Fitting a nanobody to a HEPN domain

How does a binder grip a helical surface rich in charged and polar side chains, most of them well served by water already? That is the problem at this site on a HEPN domain-containing protein from Rhodothermales. No nanobody here has been made or tested; all structures and binding outcomes are computed predictions.

Target: MSETSKSGEDPTEALLQKANQALDDASYLLEDDRVEAAMNRAYYAAFHAARAALLTEGEEPTSHAGILSRFSYHFVRTGRISEEVGKVLARAETDRNRADYDAFSVFEIQAAEDLVGDVSQFIEAVGQVIKNHRE

Starting nanobody: QVQLQESGGGLVQPGGSLRLSCAASGSISSFLSTGWYRQDPGKGRELVALIFKSGSTRYAGSVKGRFTISRDNAKNTVYLEMSSLKPEDTAVYYCNAVLYSRGSGYQSFWGQGTQVTVSS

In silico complex, binder last:
């Protein structure tokens, strides 16, 4: 049985809700000075939103590299999402990897605030793409 | 509730300059981001420039080196200095602000837009 039909919600909207919730969690963590945790949540927010966009193209890549590649193909290279906004996925992944695996990395709260800002703009751009697809 | 009011648009010749202003009703130093988008008729809005709470900036590749975003926190105003304007910069320019609070979550606010036309 598919997990996507449990509440009767559209799977694309469910992923957008997960993206918005993860971004809210990131901001909550920043208010408590939990900088690395916030960056991790911002990364998941960006990737949930990217997956929502890819569902409108009938795609469900199973790896982070696949998500990056297919998102660029469908949305960035076509001009549907600007190159600067599209870079947020790679930026979020880089920052999350450093936070997770670099024992000596130190992140300033401003860097995490900037990442959250980048991701909020990314989610807005994705929302516009999804809205246009459905009209 | 934040209100944003753009001004400074107009008609200029190619190579000309304009300064757009966006006056906010709230304290812009507390906004997560403020910035400018532009829109051609029948198309989606395109990011032009952002300034974050930290002061960090982002620019679309098409405007890098020609446009500068800045802010004056005392006046609650964000500026876009546009130089070396090209016909493809013709659009309605919208100011955007994003806020976060624990009670309300993320809120995005938009101005009504100001027309910029670059034509010989």

Numbering runs sequentially along each chain, not by an antibody scheme. Swaps are always in the nanobody, and each mutant is compared with the parent, the best design so far.

1. Problem: Leu50 in CDR2 rests against target Gln121, while Val98 in CDR3 grazes target Ser120 and Gln121. How is predicted binding affected by L50I with V98A? Solution: Negatively, so the parent stays. Ile50 only brushes Gln121 and Ala98 makes no lasting contact. The fit probably loosens, though either swap could be responsible.

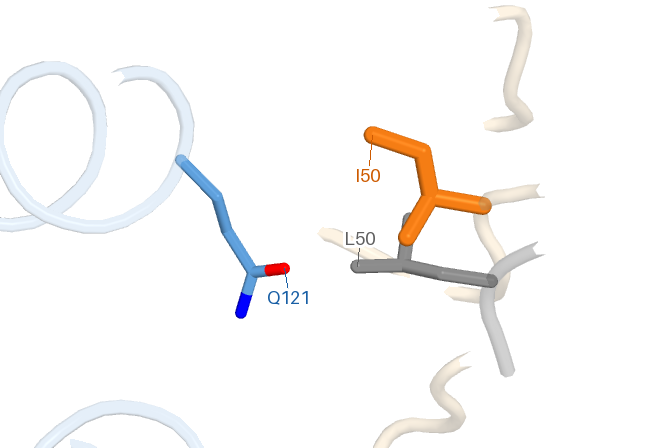
L50I beside target Gln121, with the old side chain gray, the new one orange and target residues blue. Here and below, any dashes link polar atoms that lie close in one sampled model; the discussion ignores those that don't recur across predictions.

2. Problem: Arg58 in CDR2 forms a salt bridge with target Asp118 but lies near target Arg91; Ser108 in CDR3 hydrogen-bonds to target Glu124. Does R58N with S108G give better predicted affinity than the parent has? Solution: No, far poorer, and both swaps are dropped. The mutant cannot be placed reliably on the target. Losing the salt bridge is a plausible cause, but it is not isolated here.

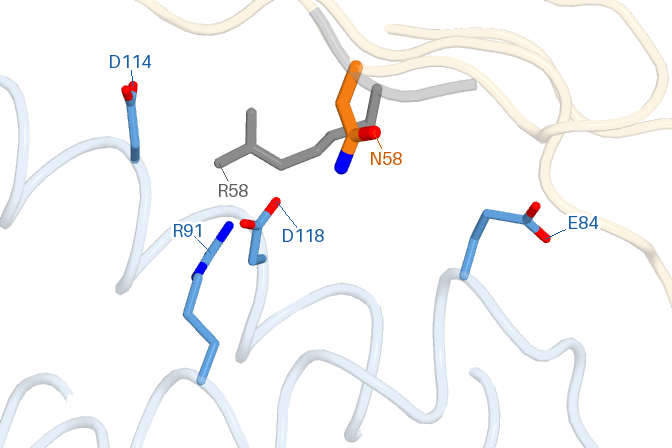
R58N with target Glu84, Arg91, Asp114 and Asp118.

3. Problem: Ser54 in CDR2 touches target Gln110 and hydrogen-bonds to target Asp114; Asn96 in CDR3 hydrogen-bonds to target Gln121. How does S54A with N96E look for binding? Solution: Poor; predicted binding deteriorates sharply, and the parent stays. No dependable binding geometry emerges. Removing a hydroxyl could hurt, as could bringing a carboxylate toward an acidic surface.

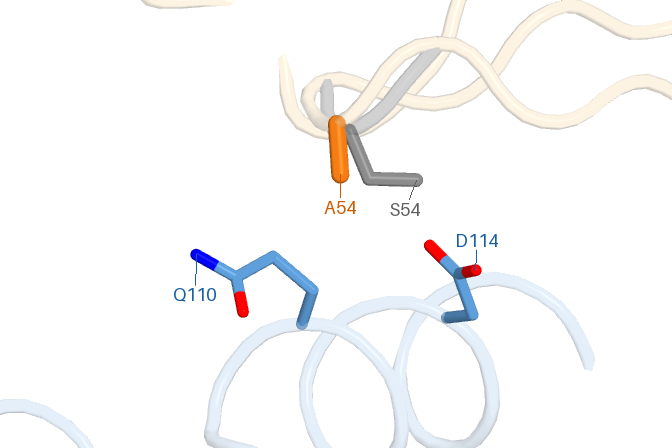
S54A, overlaid on the parent's pose, with target Gln110 and Asp114.

4. Problem: Ser33 in CDR1 hydrogen-bonds to target Gln121, and Phe52 in CDR2 covers target Asp114, Gly117 and Asp118. Is S33Y with F52L predicted to improve on the parent? Solution: Yes, and this mutant becomes the parent. Tyr33 lies across target Gly117, Ser120 and Gln121, while Leu52 still meets Asp114 and Gly117. Glycine leaves room on a helix surface that the ring may fill, though neither swap can be credited alone.

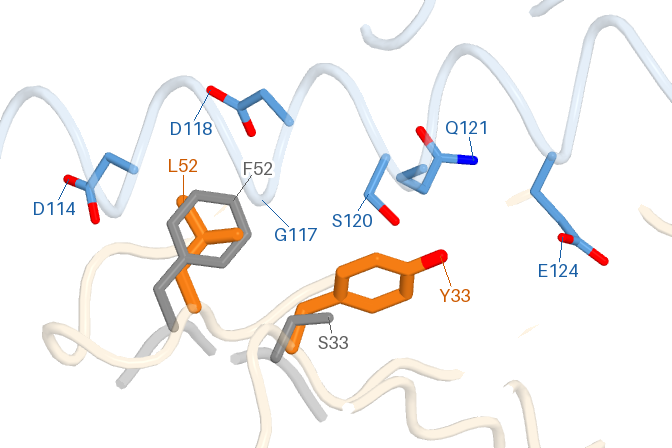
F52L and S33Y with target Asp114, Gly117, Asp118, Ser120, Gln121 and Glu124.

5. Problem: Leu50 leans on target Gln121. Arg58 touches target Glu84 and pairs with target Asp118. How is predicted binding affected by L50I with R58F? Solution: Very negatively, so neither swap is kept. The modelled placement is too uncertain to read. Phenylalanine cannot form a salt bridge, which may explain the loss, but Ile50 could contribute too.

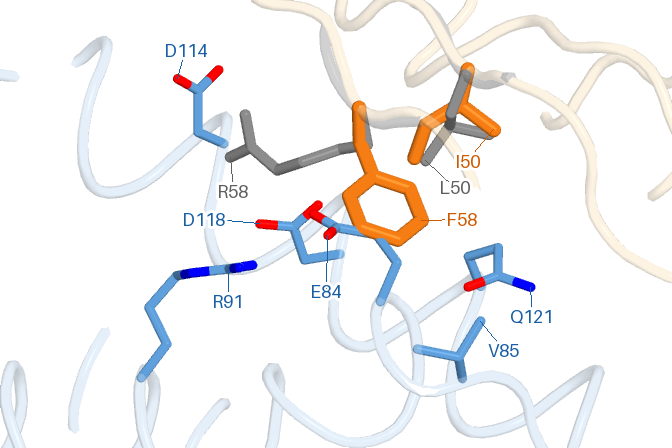
R58F and L50I, overlaid on the parent's pose, with target Glu84, Val85, Arg91, Asp114, Asp118 and Gln121.

6. Problem: Tyr106 in CDR3 sits against target Leu23, hydrogen-bonding to its backbone and to target Ser27. Does Y106V give better predicted affinity? Solution: Yes, better affinity, making this the new parent. Val106 nestles against target Leu23 and Asp24, and its backbone hydrogen-bonds to Asp24. A smaller side chain may let the loop settle more comfortably against the helix.

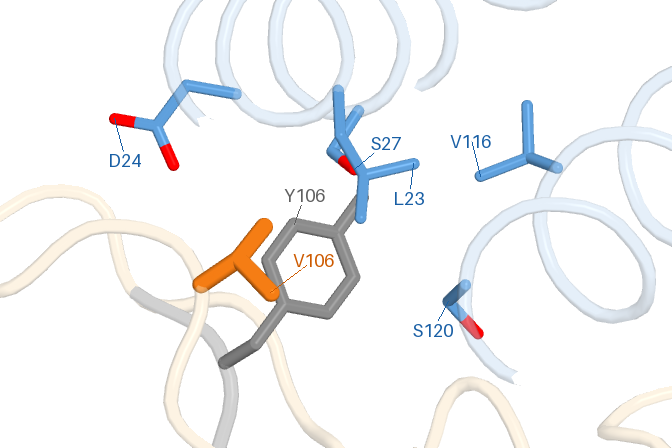
Y106V with target Leu23, Asp24, Ser27, Val116 and Ser120.

7. Problem: Tyr33 contacts target Ser120 and Gln121, and Val106 contacts target Leu23 and Asp24. How does Y33Q with V106N look for binding? Solution: Unremarkable, with predicted binding about unchanged; the parent stays. Gln33 touches target Gly117. Asn106 keeps the backbone bond to Asp24 and adds hydrogen bonds to target Asp24, Ser27 and the Leu23 backbone. These may merely repay the cost of shedding water, or the swaps may offset each other.

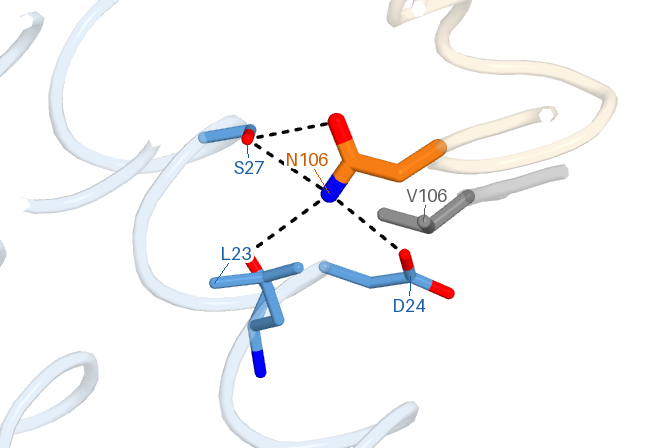
V106N with target Leu23, Asp24 and Ser27.

8. Problem: Ser108 hydrogen-bonds to target Glu124. Is S108Y predicted to be an improvement? Solution: No, roughly equal, and it is set aside. Tyr108 lies against target Ser120 and Glu124 and hydrogen-bonds to the Ser120 backbone. Packing lost elsewhere may cancel the gain.

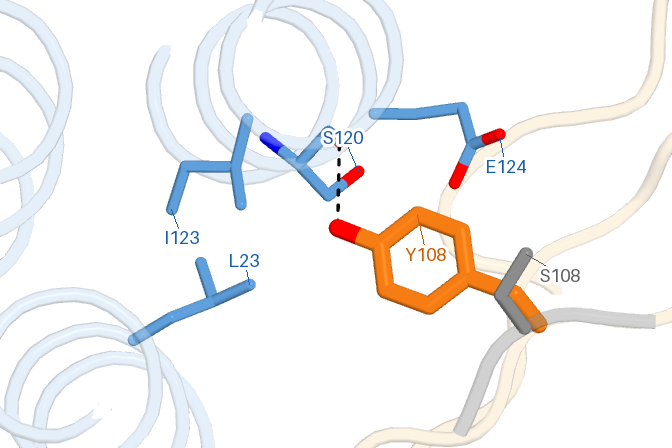
S108Y with target Leu23, Ser120, Ile123 and Glu124.

9. Problem: Ser104 in CDR3 has no lasting contact with the target. How is predicted binding affected by S104L? Solution: It isn't, really, so serine stays. Leu104 finds no steady partner either, presumably leaving its hydrophobic surface unused.

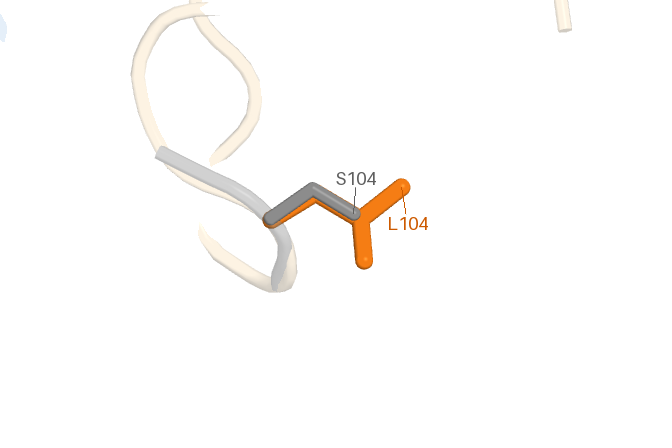
S104L, with no target residue near enough to draw.

10. Problem: Asn96 now only skims target Glu124. Does N96S give better predicted affinity than the parent has? Solution: No, about equal affinity, and the parent stands. Ser96 has no persistent target contact, suggesting that the asparagine contributes little in this parent.

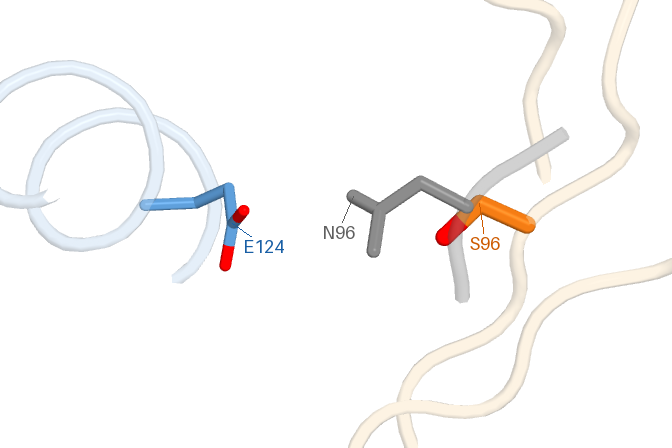
N96S with target Glu124.

11. Problem: Ser108 offers a hydrogen bond to target Glu124. How does S108D look for binding? Solution: Unremarkable; predicted binding hardly moves, and the swap is not kept. Asp108 gives up that bond and puts a negative charge near Glu124. The contacts do not explain why this is tolerated.

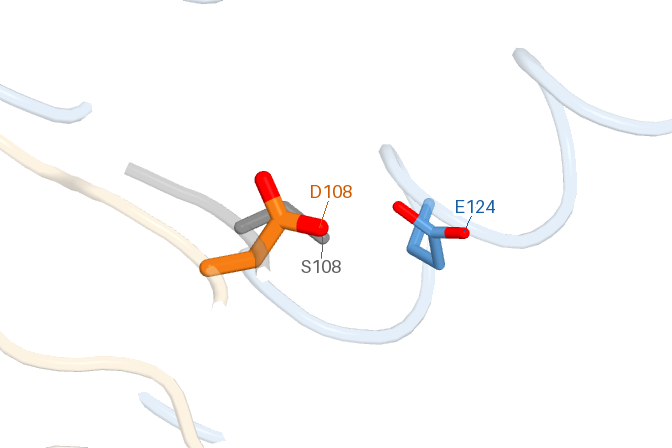
S108D with target Glu124.

12. Problem: Arg58 pairs with target Asp118 close to the positive charge of target Arg91. Is R58Y predicted to improve on the parent? Solution: No, it is a large step backward, so arginine stays. Tyr58 both touches Asp118 and hydrogen-bonds to it, yet a neutral hydroxyl apparently cannot replace the charge attraction.

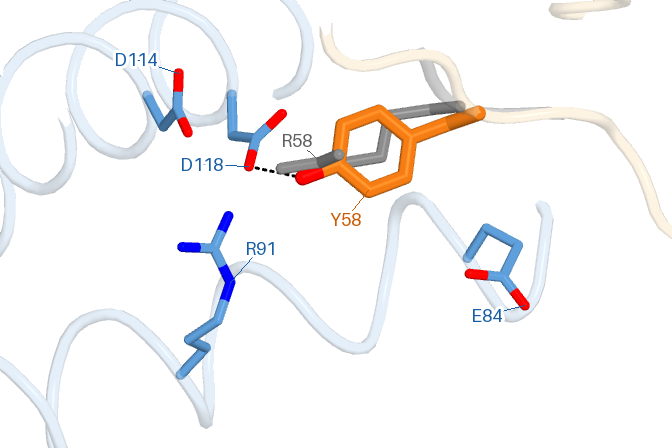
R58Y with target Glu84, Arg91, Asp114 and Asp118.

13. Problem: Arg58 reaches target Asp118 with a long, flexible side chain. How is predicted binding affected by R58I? Solution: Very negatively, and the parent stays. No trustworthy arrangement of the complex emerges. Isoleucine probably lacks both the reach and the charge to engage Asp118.

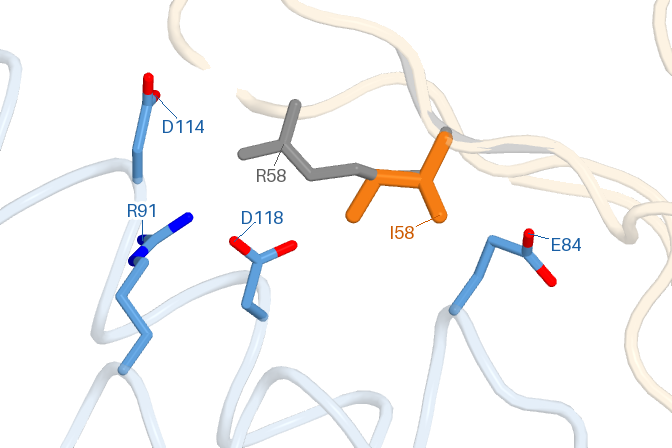
R58I, overlaid on the parent's pose, with target Glu84, Arg91, Asp114 and Asp118.

14. Problem: Ser54 rests on target Gln110 and hydrogen-bonds to target Asp114. Does S54L give better predicted affinity? Solution: No, far poorer, so serine is retained. The mutant's position on the target is uncertain. Leucine's side chain cannot donate a hydrogen bond, and its bulk may also crowd the site.

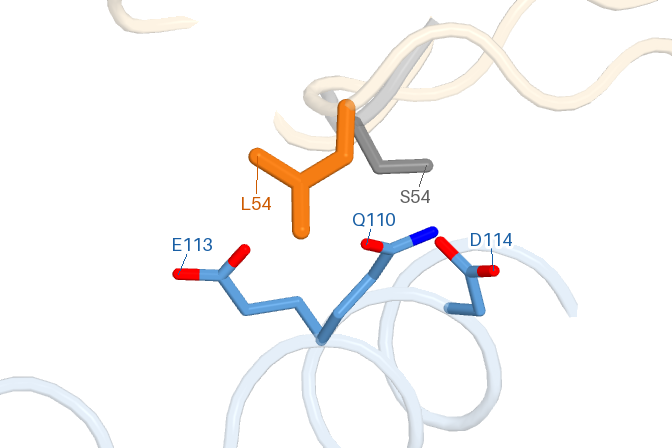
S54L, overlaid on the parent's pose, with target Gln110, Glu113 and Asp114.

15. Problem: Val98 lightly brushes target Ser120 and Glu124. How does V98S look for binding? Solution: Promising: predicted binding improves, and this mutant becomes the parent. Ser98 hydrogen-bonds to target Ser120. A hydroxyl likely suits these polar neighbors better than valine's methyl groups do.

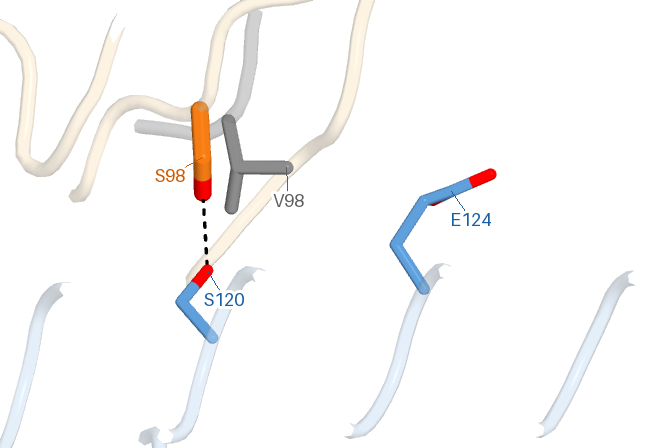
V98S with target Ser120 and Glu124.

The best design overall carries S33Y, F52L, V98S and Y106V. It is predicted to bind far better than the starting nanobody, and its interface is modelled with confidence.

Final nanobody: QVQLQESGGGLVQPGGSLRLSCAASGSISSFLYTGWYRQDPGKGRELVALILKSGSTRYAGSVKGRFTISRDNAKNTVYLEMSSLKPEDTAVYYCNASLYSRGSGVQSFWGQGTQVTVSS

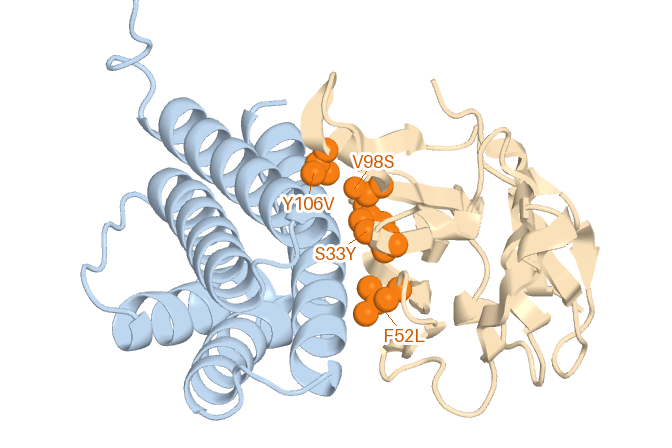
The whole final complex, with the target pale blue, the nanobody pale orange and side chains that differ from the start as orange spheres.

What does this target want? Above all, the predictions favor CDR2 partners for its aspartates: positively charged Arg58 for target Asp118, and small, hydroxyl-bearing Ser54 for target Asp114, which nanobody Ser56 also bonds. Along the same helix they favor Tyr33 and Leu52 together for packing, Ser98 as a polar partner for target Ser120 and, less certainly, Leu50 against target Gln121. Beside target Leu23 and Asp24, they prefer compact Val106, bonding through its backbone, to tyrosine.

The predictions argue against uncharged replacements for nanobody Arg58 and nonpolar ones for Ser54. Nanobody positions 104 and 108 tolerate the single swaps tried without gaining from them, and position 96 accepts serine, though glutamate there remains suspect.